# Swapping side chains on a nanobody against a MerR family regulator

The target is a MerR family transcriptional regulator from Bacillota, possibly one domain of it.

Target sequence: MFLFDYHGSSDKGAVEMNRKEVQAWFPLRDEELQSFEQAGLYDHPKAENGLMEYDDKDIKRLSLLVTLTQIGMNMEDIKTYIGYERCDIDQKSKKVLLLKKHRQALLEKLHDQQKCIDCLDMLLYDLQGCCCKR

Starting nanobody, numbered sequentially rather than by an antibody scheme: QVQLQESGGGLVQPGGSLTLSCAASGYTSDFNPIGWFRQAPGKENEGVAAIFVSSGTTTYADSVKGRFTISRDNAKDTVYLRMNSLKPEDTAIYYCASLVIDRVTGDIKRYWGQGTQVTVSS

Here is the predicted structure of the unmutated complex.
């Protein structure tokens, strides 16, 4: 079984990844990766031939950045959140406040979608309602 | 820990469709992408499509956008690659792969399946 772990994917060994390798795993365009890099969102970025190389800490940070993007944070809010992550003084309450802001925005979108479903249900009921009464 | 097994490869005519399956065991979902890579004859491995398991967000290589769809079973044991409008250049061995962040150490580990052959013959 372990003998069939092919040699090209060292279990211990993926120390650094280039941008192409990162994009093979993460749903990010060149523009988005570049914007994260230019925004200085990595603690100790390392360049090789002018292009960023991603170590395990960078990949872990990138995974967080993808999550924040997916919940709807724009770049300004992402920078703010990462600033709180980096601060030596615990900024837990500020992180919670920012996350609650986005949670509320998501709830509002959910309520809007429910209203759309309610409208759809009303139309369906009118079309499929009791044929004895209209 | 993580074990990946591909299935669904085969021979198909240009313009045809094929769906690959990847059965994953021992997989942990948080912040872990799982996806498909391929190696064509005489070429290096290239990423094809990946899905970010927790959110369902996907990425695709430019060469397959609009033709391939990656998806995940609600039970989260299986990842699919639905391939439409197949071209001869899609001929390759397709590998399921996962990038796993160890929650204790923070180490990143890569897991690969054995591969399944897809041949698009004119």
């Amino acid at each position: 079984m372990f003998l069939f772990d092919y040699h090209g994917s060292s279990d211990k060994g993926a120390v650094e990844m280039n941008r192409k390798e990162v994009q093979a795993w993460f749903p990010l365009r060149d523009e988005e990766l570049q914007s994260f890099e230019q925004a200085g969102l990595y603690d100790h970025p390392k360049a090789e031939n002018g292009l960023m190389e991603y170590d395990d800490k960078d990949i872990k940070r990138l995974s967080l950045l993808v999550t924040l993007t997916q919940i709807g944070m724009n770049m300004e809010d992402i920078k703010t959140y990462i600033g709180y992550e980096r601060c030596d003084i615990d900024q837990k309450s500020k992180k919670v406040l920012l996350l609650k802001k986005h949670r509320q925005a998501l709830l509002e979108k959910l309520h809007d979608q429910q209203k759309c479903i309610d409208c759809l249900d009303m139309l369906l009921y009118d079309l499929q309602g009791c044929c004895c009464k209209r | 820990q993580v074990q990946l097994q591909e299935s669904g490869g085969g021979l198909v005519q240009p313009g045809g469709s094929l769906t690959l399956s990847c059965a994953a065991s021992g997989y942990t979902s948080d912040f872990n992408p799982i996806g498909w890579f391929r190696q064509a004859p005489g070429k290096e491995n290239e990423g094809v499509a990946a899905i970010f398991v927790s959110s369902g967000t996907t990425t695709y290589a430019d060469s397959v956008k609009g033709r391939f769809t990656i998806s995940r079973d609600n039970a989260k044991d299986t990842v699919y690659l639905r391939m439409n409008s197949l071209k001869p250049e899609d001929t390759a061995i397709y590998y399921c792969a996962s990038l796993v962040i160890d929650r204790v150490t923070g180490d990143i580990k890569r897991y690969w399946g054995q591969g399944t052959q897809v041949t698009v013959s004119s």

Every structure and every change in binding here is a computed prediction, not a measurement.

## Step 1: p.Tyr111Asp

Is there any binding benefit from p.Tyr111Asp, in the binder's CDR3?

Result: None. It is a predicted liability.

Tyr111 has no steady contact with the target, yet with aspartate the binder cannot be placed reliably. The contacts do not explain the loss. The parent, meaning the best design so far, remains the starting nanobody.

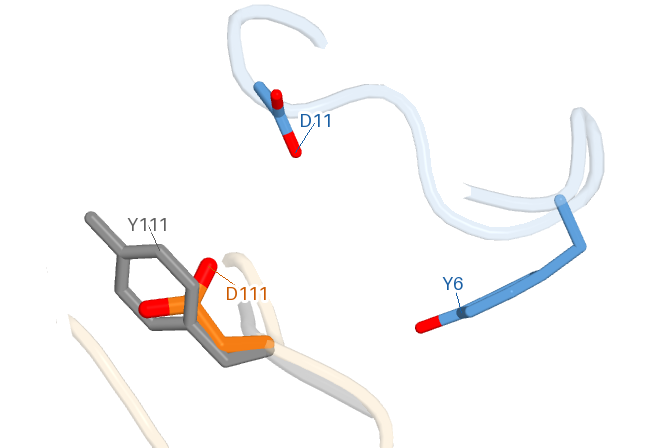
Binder p.Tyr111Asp is laid onto the parent's pose, with the old side chain gray, the new one orange, and target Tyr6 and Asp11 blue. In every panel, a dashed line is a polar contact in that particular model; some don't hold up in repeat predictions, and the text doesn't count them.

## Step 2: p.Phe52Ser + p.Asp107Thr

Is p.Phe52Ser + p.Asp107Thr a gain-of-affinity pair?

Result: No, it reduces predicted affinity.

Phe52 in CDR2 lies against target Phe26, Pro27 and Val66, while Asp107 in CDR3 has no regular partner. The variant finds no convincing binding position. Small, polar serine may suit that hydrophobic patch poorly, though either swap could be responsible. Neither is kept.

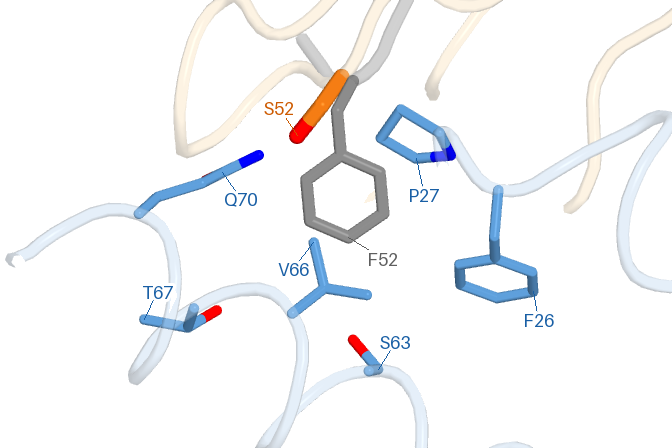
Binder p.Phe52Ser is overlaid on the parent's pose beside target Phe26, Pro27 and Val66.

## Step 3: p.Ala50Ile + p.Ile101Ala

Do you think p.Ala50Ile + p.Ile101Ala holds the target more firmly than the parent does?

Result: No, less firmly, as modelled.

Ala50 in CDR2 rests on target Trp25, and Ile101 in CDR3 grazes target Ser63. After the swaps, the binder's placement is uncertain. A branched isoleucine might crowd the tryptophan, but trimming position 101 could also matter. The parent stays.

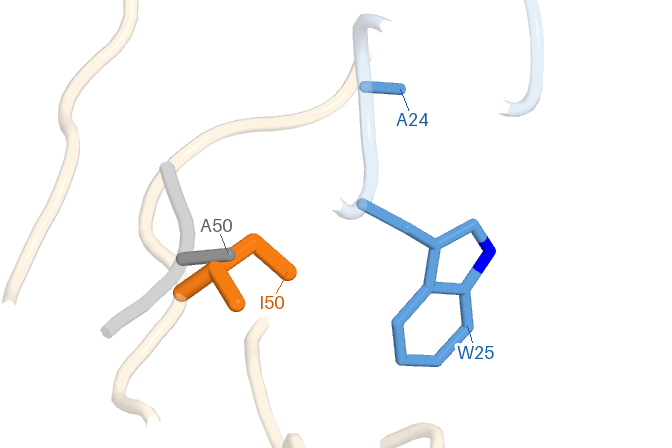
Binder p.Ala50Ile appears with target Ala24 and Trp25.

## Step 4: p.Phe31Tyr + p.Thr57Ser

Which direction does affinity move with p.Phe31Tyr + p.Thr57Ser?

Result: Nowhere; predicted affinity stays about level.

In CDR1, tyrosine leans on target Thr67 as phenylalanine does. In CDR2, serine preserves threonine's contact with target Pro27. Adding a hydroxyl and removing a methyl are conservative changes, which plausibly explains the tolerance. The parent is retained.

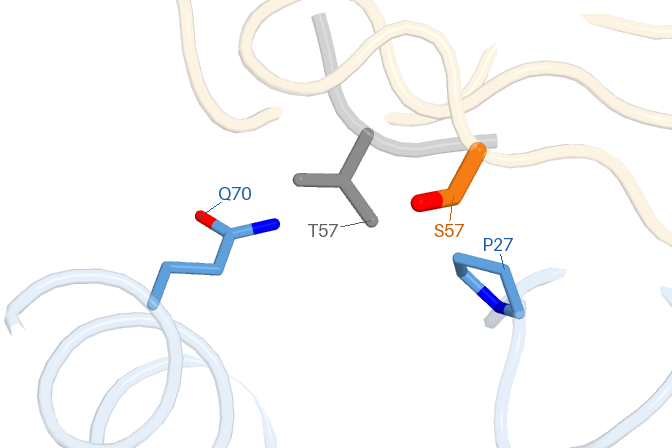
Binder p.Thr57Ser appears with target Pro27 and Gln70.

## Step 5: p.Phe31Met + p.Leu99Asn

How would binding shift if the binder took on p.Phe31Met + p.Leu99Asn?

Result: It would be expected to weaken.

The parent sets Phe31 against target Thr67, and its CDR3 Leu99 against target Trp25 and Phe26. The variant has no dependable fit and is dropped. A polar amide is probably a poor substitute for leucine beside aromatic rings, although the methionine may share the blame.

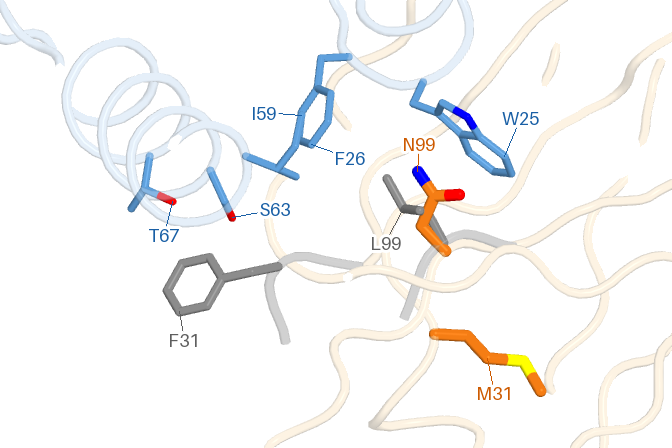
Binder p.Phe31Met + p.Leu99Asn is laid onto the parent's pose near target Trp25, Phe26 and Thr67.

## Step 6: p.Pro33Leu

Does p.Pro33Leu weaken binding?

Result: Yes, in this parent it is predicted to.

Pro33 in CDR1 sits against target Trp25, and with leucine no clear bound arrangement emerges. Both side chains are nonpolar, so the contact alone offers no explanation. Proline also restrains the backbone, which might matter in this particular sequence. The swap is set aside.

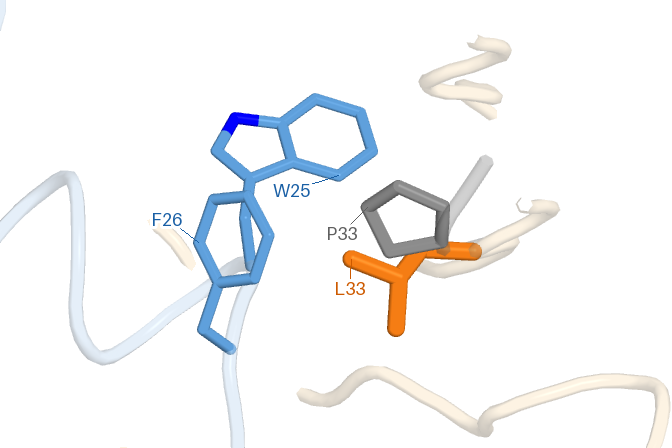
Binder p.Pro33Leu appears with target Trp25 and Phe26.

## Step 7: p.Arg110Asp

Does p.Arg110Asp bring any binding benefit?

Result: None. It is computed to be a liability.

Arg110 in CDR3 only brushes target Asp11 and Met17, but the aspartate variant cannot be positioned with confidence. Reversing the charge may turn attraction to target Asp11 into repulsion. Arginine stays.

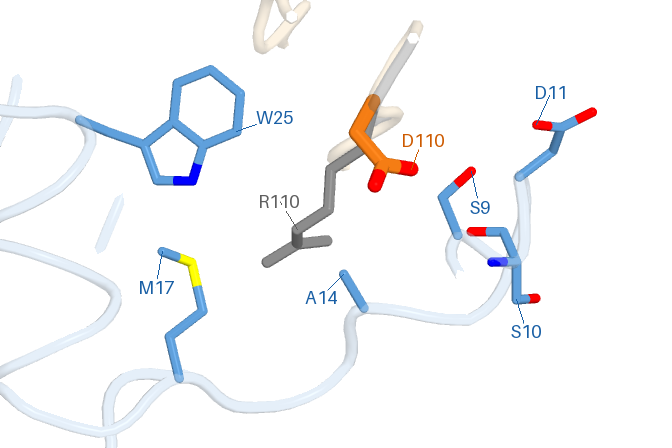
Binder p.Arg110Asp is overlaid on the parent's pose near target Asp11 and Met17.

## Step 8: p.Ile108Arg

Is p.Ile108Arg a gain-of-affinity swap?

Result: No, modelled affinity falls.

Ile108 in CDR3 nestles against target Asp56 and Ile59. You might expect arginine to pair with that aspartate, but no reliable complex forms in the prediction. The site seems to prefer a compact hydrophobic group to a long, charged one, and the parent stands.

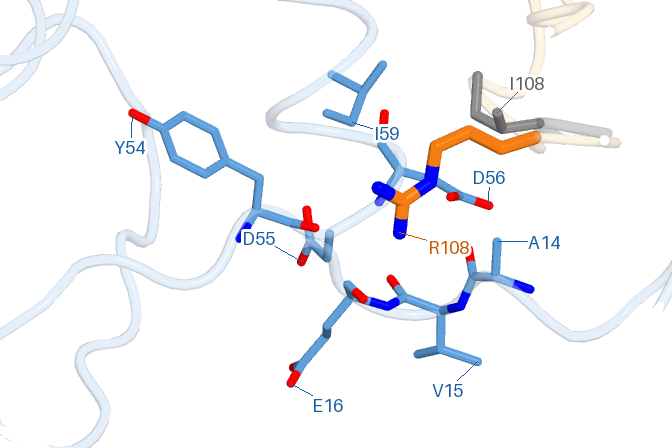
Binder p.Ile108Arg is laid onto the parent's pose near target Val15, Asp56 and Ile59.

## Step 9: p.Arg103Tyr

What is your guess: does p.Arg103Tyr leave the target more firmly bound?

Result: Yes, more firmly, according to the prediction.

Arg103 in CDR3 makes no lasting contact, whereas tyrosine hydrogen-bonds to target Ser63. Binder Pro33 also picks up target Phe26. The rigid ring may hold its hydroxyl where the serine can use it, and removing a positive charge near target Lys60 could help too. This variant becomes the parent.

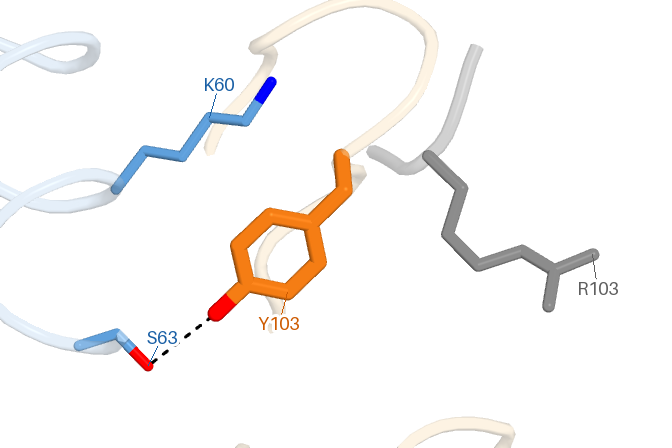
Binder p.Arg103Tyr appears with target Lys60 and Ser63.

## Step 10: p.Phe52Leu + p.Ile108Arg

Which way does affinity go with p.Phe52Leu + p.Ile108Arg?

Result: Steeply downward, as computed.

In this parent, Phe52 meets target Phe26, Pro27, Val66 and Gln70, while Ile108 meets target Asp56 and Ile59. The variant has no trustworthy placement and is discarded. Arginine is the likelier culprit, since it hurts alone in step 8, but leucine's own effect is unknown.

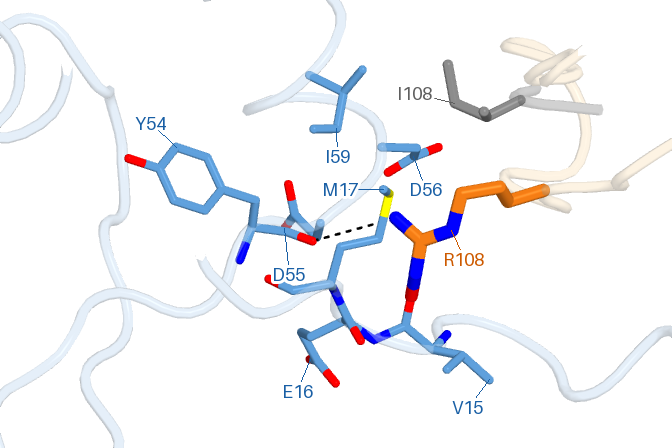
Binder p.Ile108Arg appears with target Val15, Asp56 and Ile59.

## Step 11: p.Gly106Thr + p.Ile108Val

How would binding respond to p.Gly106Thr + p.Ile108Val, both in CDR3?

Result: It is predicted to strengthen.

Glycine at 106 skims target Lys60, and threonine only skims target Asp56 and Lys60. Valine keeps isoleucine's packing against target Asp56 and Ile59 and adds a backbone hydrogen bond to that aspartate. Nearby, binder Arg110 gains a backbone-to-backbone hydrogen bond with target Asp11, and binder Tyr111 settles on target Ser10.

The smaller valine may let the loop sit closer, though neither swap is tested alone. Both pass into the new parent.

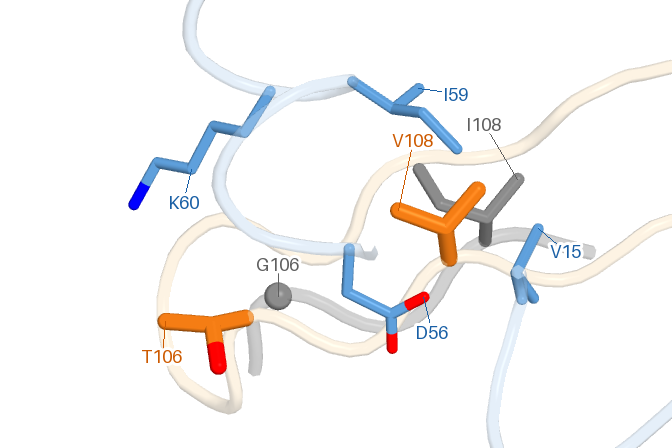
Binder p.Gly106Thr + p.Ile108Val appears with target Asp56, Ile59 and Lys60.

## Step 12: p.Pro33Leu + p.Thr106Gly

Does p.Pro33Leu + p.Thr106Gly weaken binding?

Result: No, it strengthens modelled binding.

Where the parent's Pro33 engages only target Trp25, leucine reaches both Trp25 and Phe26, while binder Leu99 loses its contact with the latter. Returning position 106 to glycine leaves its faint contacts with target Asp56 and Lys60 unchanged.

Recall that the same leucine hurts in step 6. The design now also carries Tyr103 and Val108, so leucine's fit against the rings may depend on how CDR3 sits, and the restored glycine may contribute as well. Both swaps are carried forward.

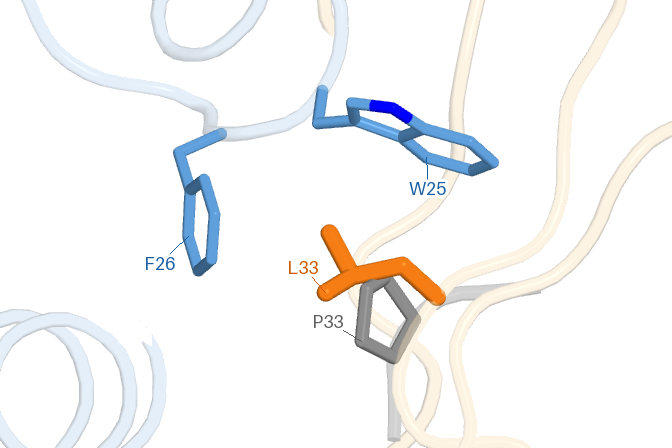
Binder p.Pro33Leu is drawn beside target Trp25 and Phe26.

## Step 13: p.Leu33Lys + p.Tyr103Phe

Is anything gained in binding from p.Leu33Lys + p.Tyr103Phe?

Result: Nothing. The pair is a severe predicted liability.

In the parent, Leu33 covers target Trp25 and Phe26, and Tyr103 lies along target Lys60. The variant finds no credible fit. Lysine would bring charge into a hydrophobic patch, and phenylalanine lacks tyrosine's hydrogen-bonding hydroxyl. Either could be costly, and neither is kept.

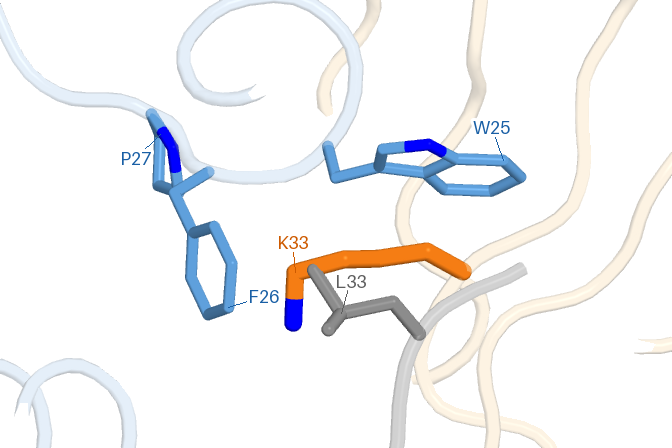
Binder p.Leu33Lys appears with target Trp25, Phe26 and Pro27.

## Step 14: p.Phe52Ile

Does p.Phe52Ile count as a gain-of-affinity swap?

Result: Yes, predicted affinity improves.

Phenylalanine touches target Phe26, Pro27, Val66 and Gln70, and isoleucine keeps only Pro27. But the neighbors adjust: binder Phe31 gains target Phe26 and Ser63, and binder Leu99 recovers target Phe26 while releasing Met17. Binder Asp107 no longer sits close to the like-charged target Asp56, although binder Val108 loses its backbone hydrogen bond there.

A compact hydrophobic residue at 52 may give the surrounding side chains room to pack better. Ile52 joins the parent.

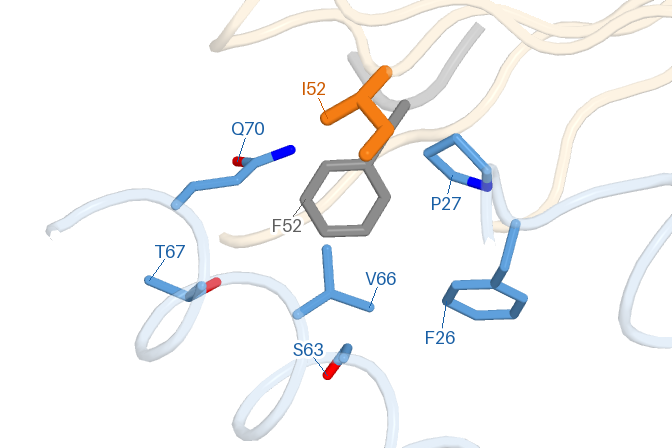
Binder p.Phe52Ile appears with target Phe26, Pro27, Val66 and Gln70.

## Step 15: p.Gly35Gln

Would you say p.Gly35Gln grips the target more firmly than the parent does?

Result: No, far less firmly, in the prediction.

Gly35 in CDR1 lies just within reach of target Trp25. With glutamine, the binder has no well-defined place on the target. Glycine probably leaves space that the bulky tryptophan needs, and it stays.

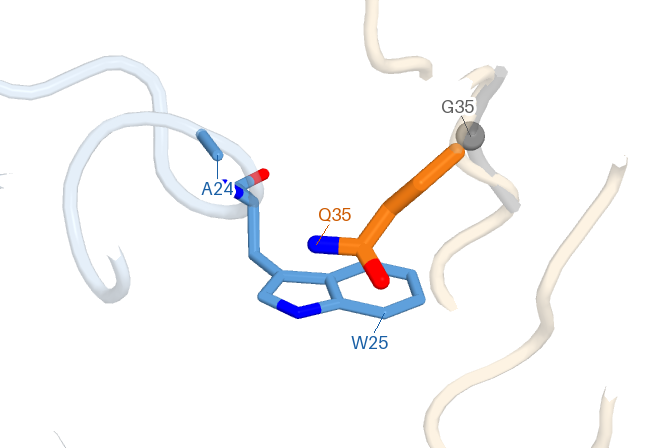
Binder p.Gly35Gln is overlaid on the parent's pose beside target Ala24 and Trp25.

## Step 16: p.Ile52Lys + p.Tyr103Trp

Where does affinity head with p.Ile52Lys + p.Tyr103Trp?

Result: Predicted affinity drops sharply.

The parent's Ile52 rests on target Pro27, while its Tyr103 lies against target Lys60 and hydrogen-bonds to Ser63. The variant cannot be placed reliably. Lysine puts charge at a nonpolar contact, and tryptophan trades the hydroxyl for a larger ring system, so both are plausible causes. The parent is unchanged.

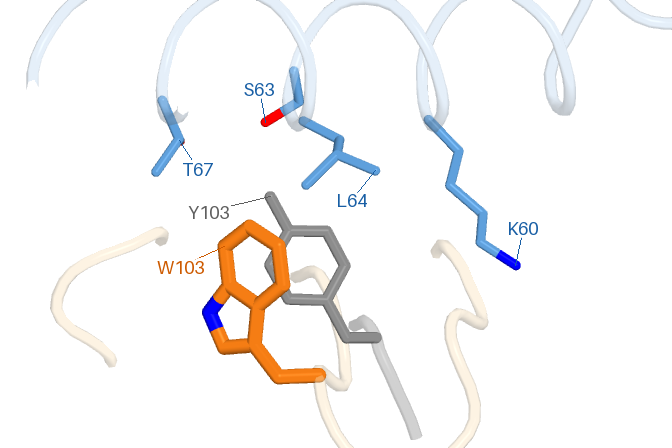
Binder p.Tyr103Trp appears with target Lys60, Ser63, Leu64 and Thr67.

## Step 17: p.Leu99Ser

How would binding change if the binder took on p.Leu99Ser?

Result: It would be expected to weaken greatly.

Binder Leu99 presses against target Trp25 and Phe26, and serine leaves no convincing complex. This single swap supports what step 5 only suggests: the position appears to need hydrophobic bulk against those rings. Leucine stays.

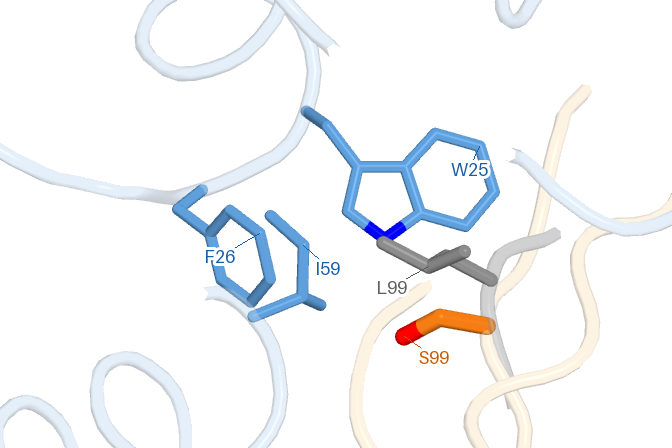
Binder p.Leu99Ser appears with target Trp25, Phe26 and Ile59.

## Step 18: p.Thr58Ser + p.Ile101Leu

Does p.Thr58Ser + p.Ile101Leu weaken binding?

Result: Yes, it is computed to.

Position 58 in CDR2 only grazes target Pro27 with either residue. Ile101 contacts target Ile59 and Lys60, but leucine holds only Lys60, and the binder shifts. Its Leu99 gains target Met17 and its Val108 gains target Val15 and Lys60, while its Arg110 loses a salt bridge with target Asp56.

The new packing apparently fails to repay the losses. Altered branching at 101 is a plausible cause, though it is not isolated. Neither swap is kept.

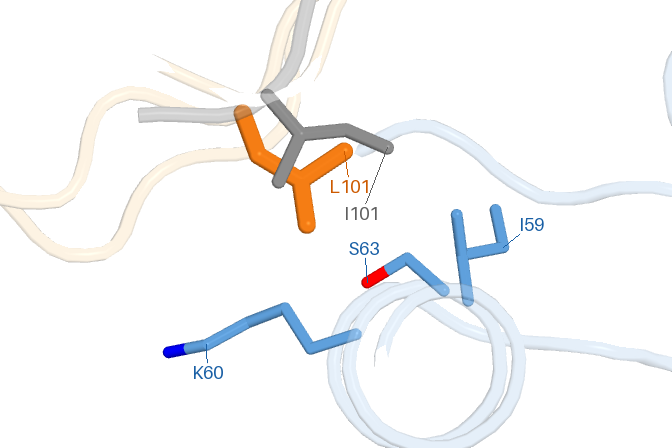
Binder p.Ile101Leu appears with target Ile59, Lys60 and Ser63.

## What does this target want from a binder?

The best design overall comes from step 14: QVQLQESGGGLVQPGGSLTLSCAASGYTSDFNLIGWFRQAPGKENEGVAAIIVSSGTTTYADSVKGRFTISRDNAKDTVYLRMNSLKPEDTAIYYCASLVIDYVTGDVKRYWGQGTQVTVSS

It differs from the start by p.Pro33Leu + p.Phe52Ile + p.Arg103Tyr + p.Ile108Val. Its predicted binding is far better, with moderate confidence in the modelled interface.

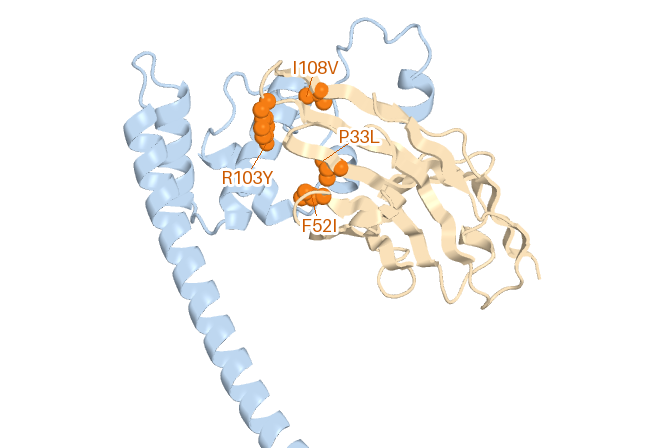
The whole final complex shows the target in pale blue and the binder in pale orange, with side chains that differ from the start as orange spheres.

The predictions favor a hydrophobic cradle around target Trp25, Phe26 and Pro27. Binder Phe31, Leu33, Phe37, Ile52 and Leu99 supply the bulk, while Gly35, Ala50 and Ala97 stay small beside the tryptophan. Isoleucine outperforms phenylalanine at 52, and leucine at 33 is favored only in the later background.

Along the target helix bearing Asp56, Ile59, Lys60 and Ser63, the favored design has beta-branched hydrophobic residues at 101 and 108, a hydrogen-bonding tyrosine at 103, and arginine at 110 to pair with the aspartate. At the edges, binder Ser55 and Thr57 hydrogen-bond to target Gln70, and binder Trp112 rests on target Leu3 and Tyr6.

Single swaps argue against glutamine at binder position 35, serine at 99, arginine at 108, and aspartate at 110 or 111. Paired swaps warn, less directly, against lysine at 33 or 52 and extra bulk at 50. Above all, the predictions favor keeping the cradle nonpolar and leaving room for the target's tryptophan.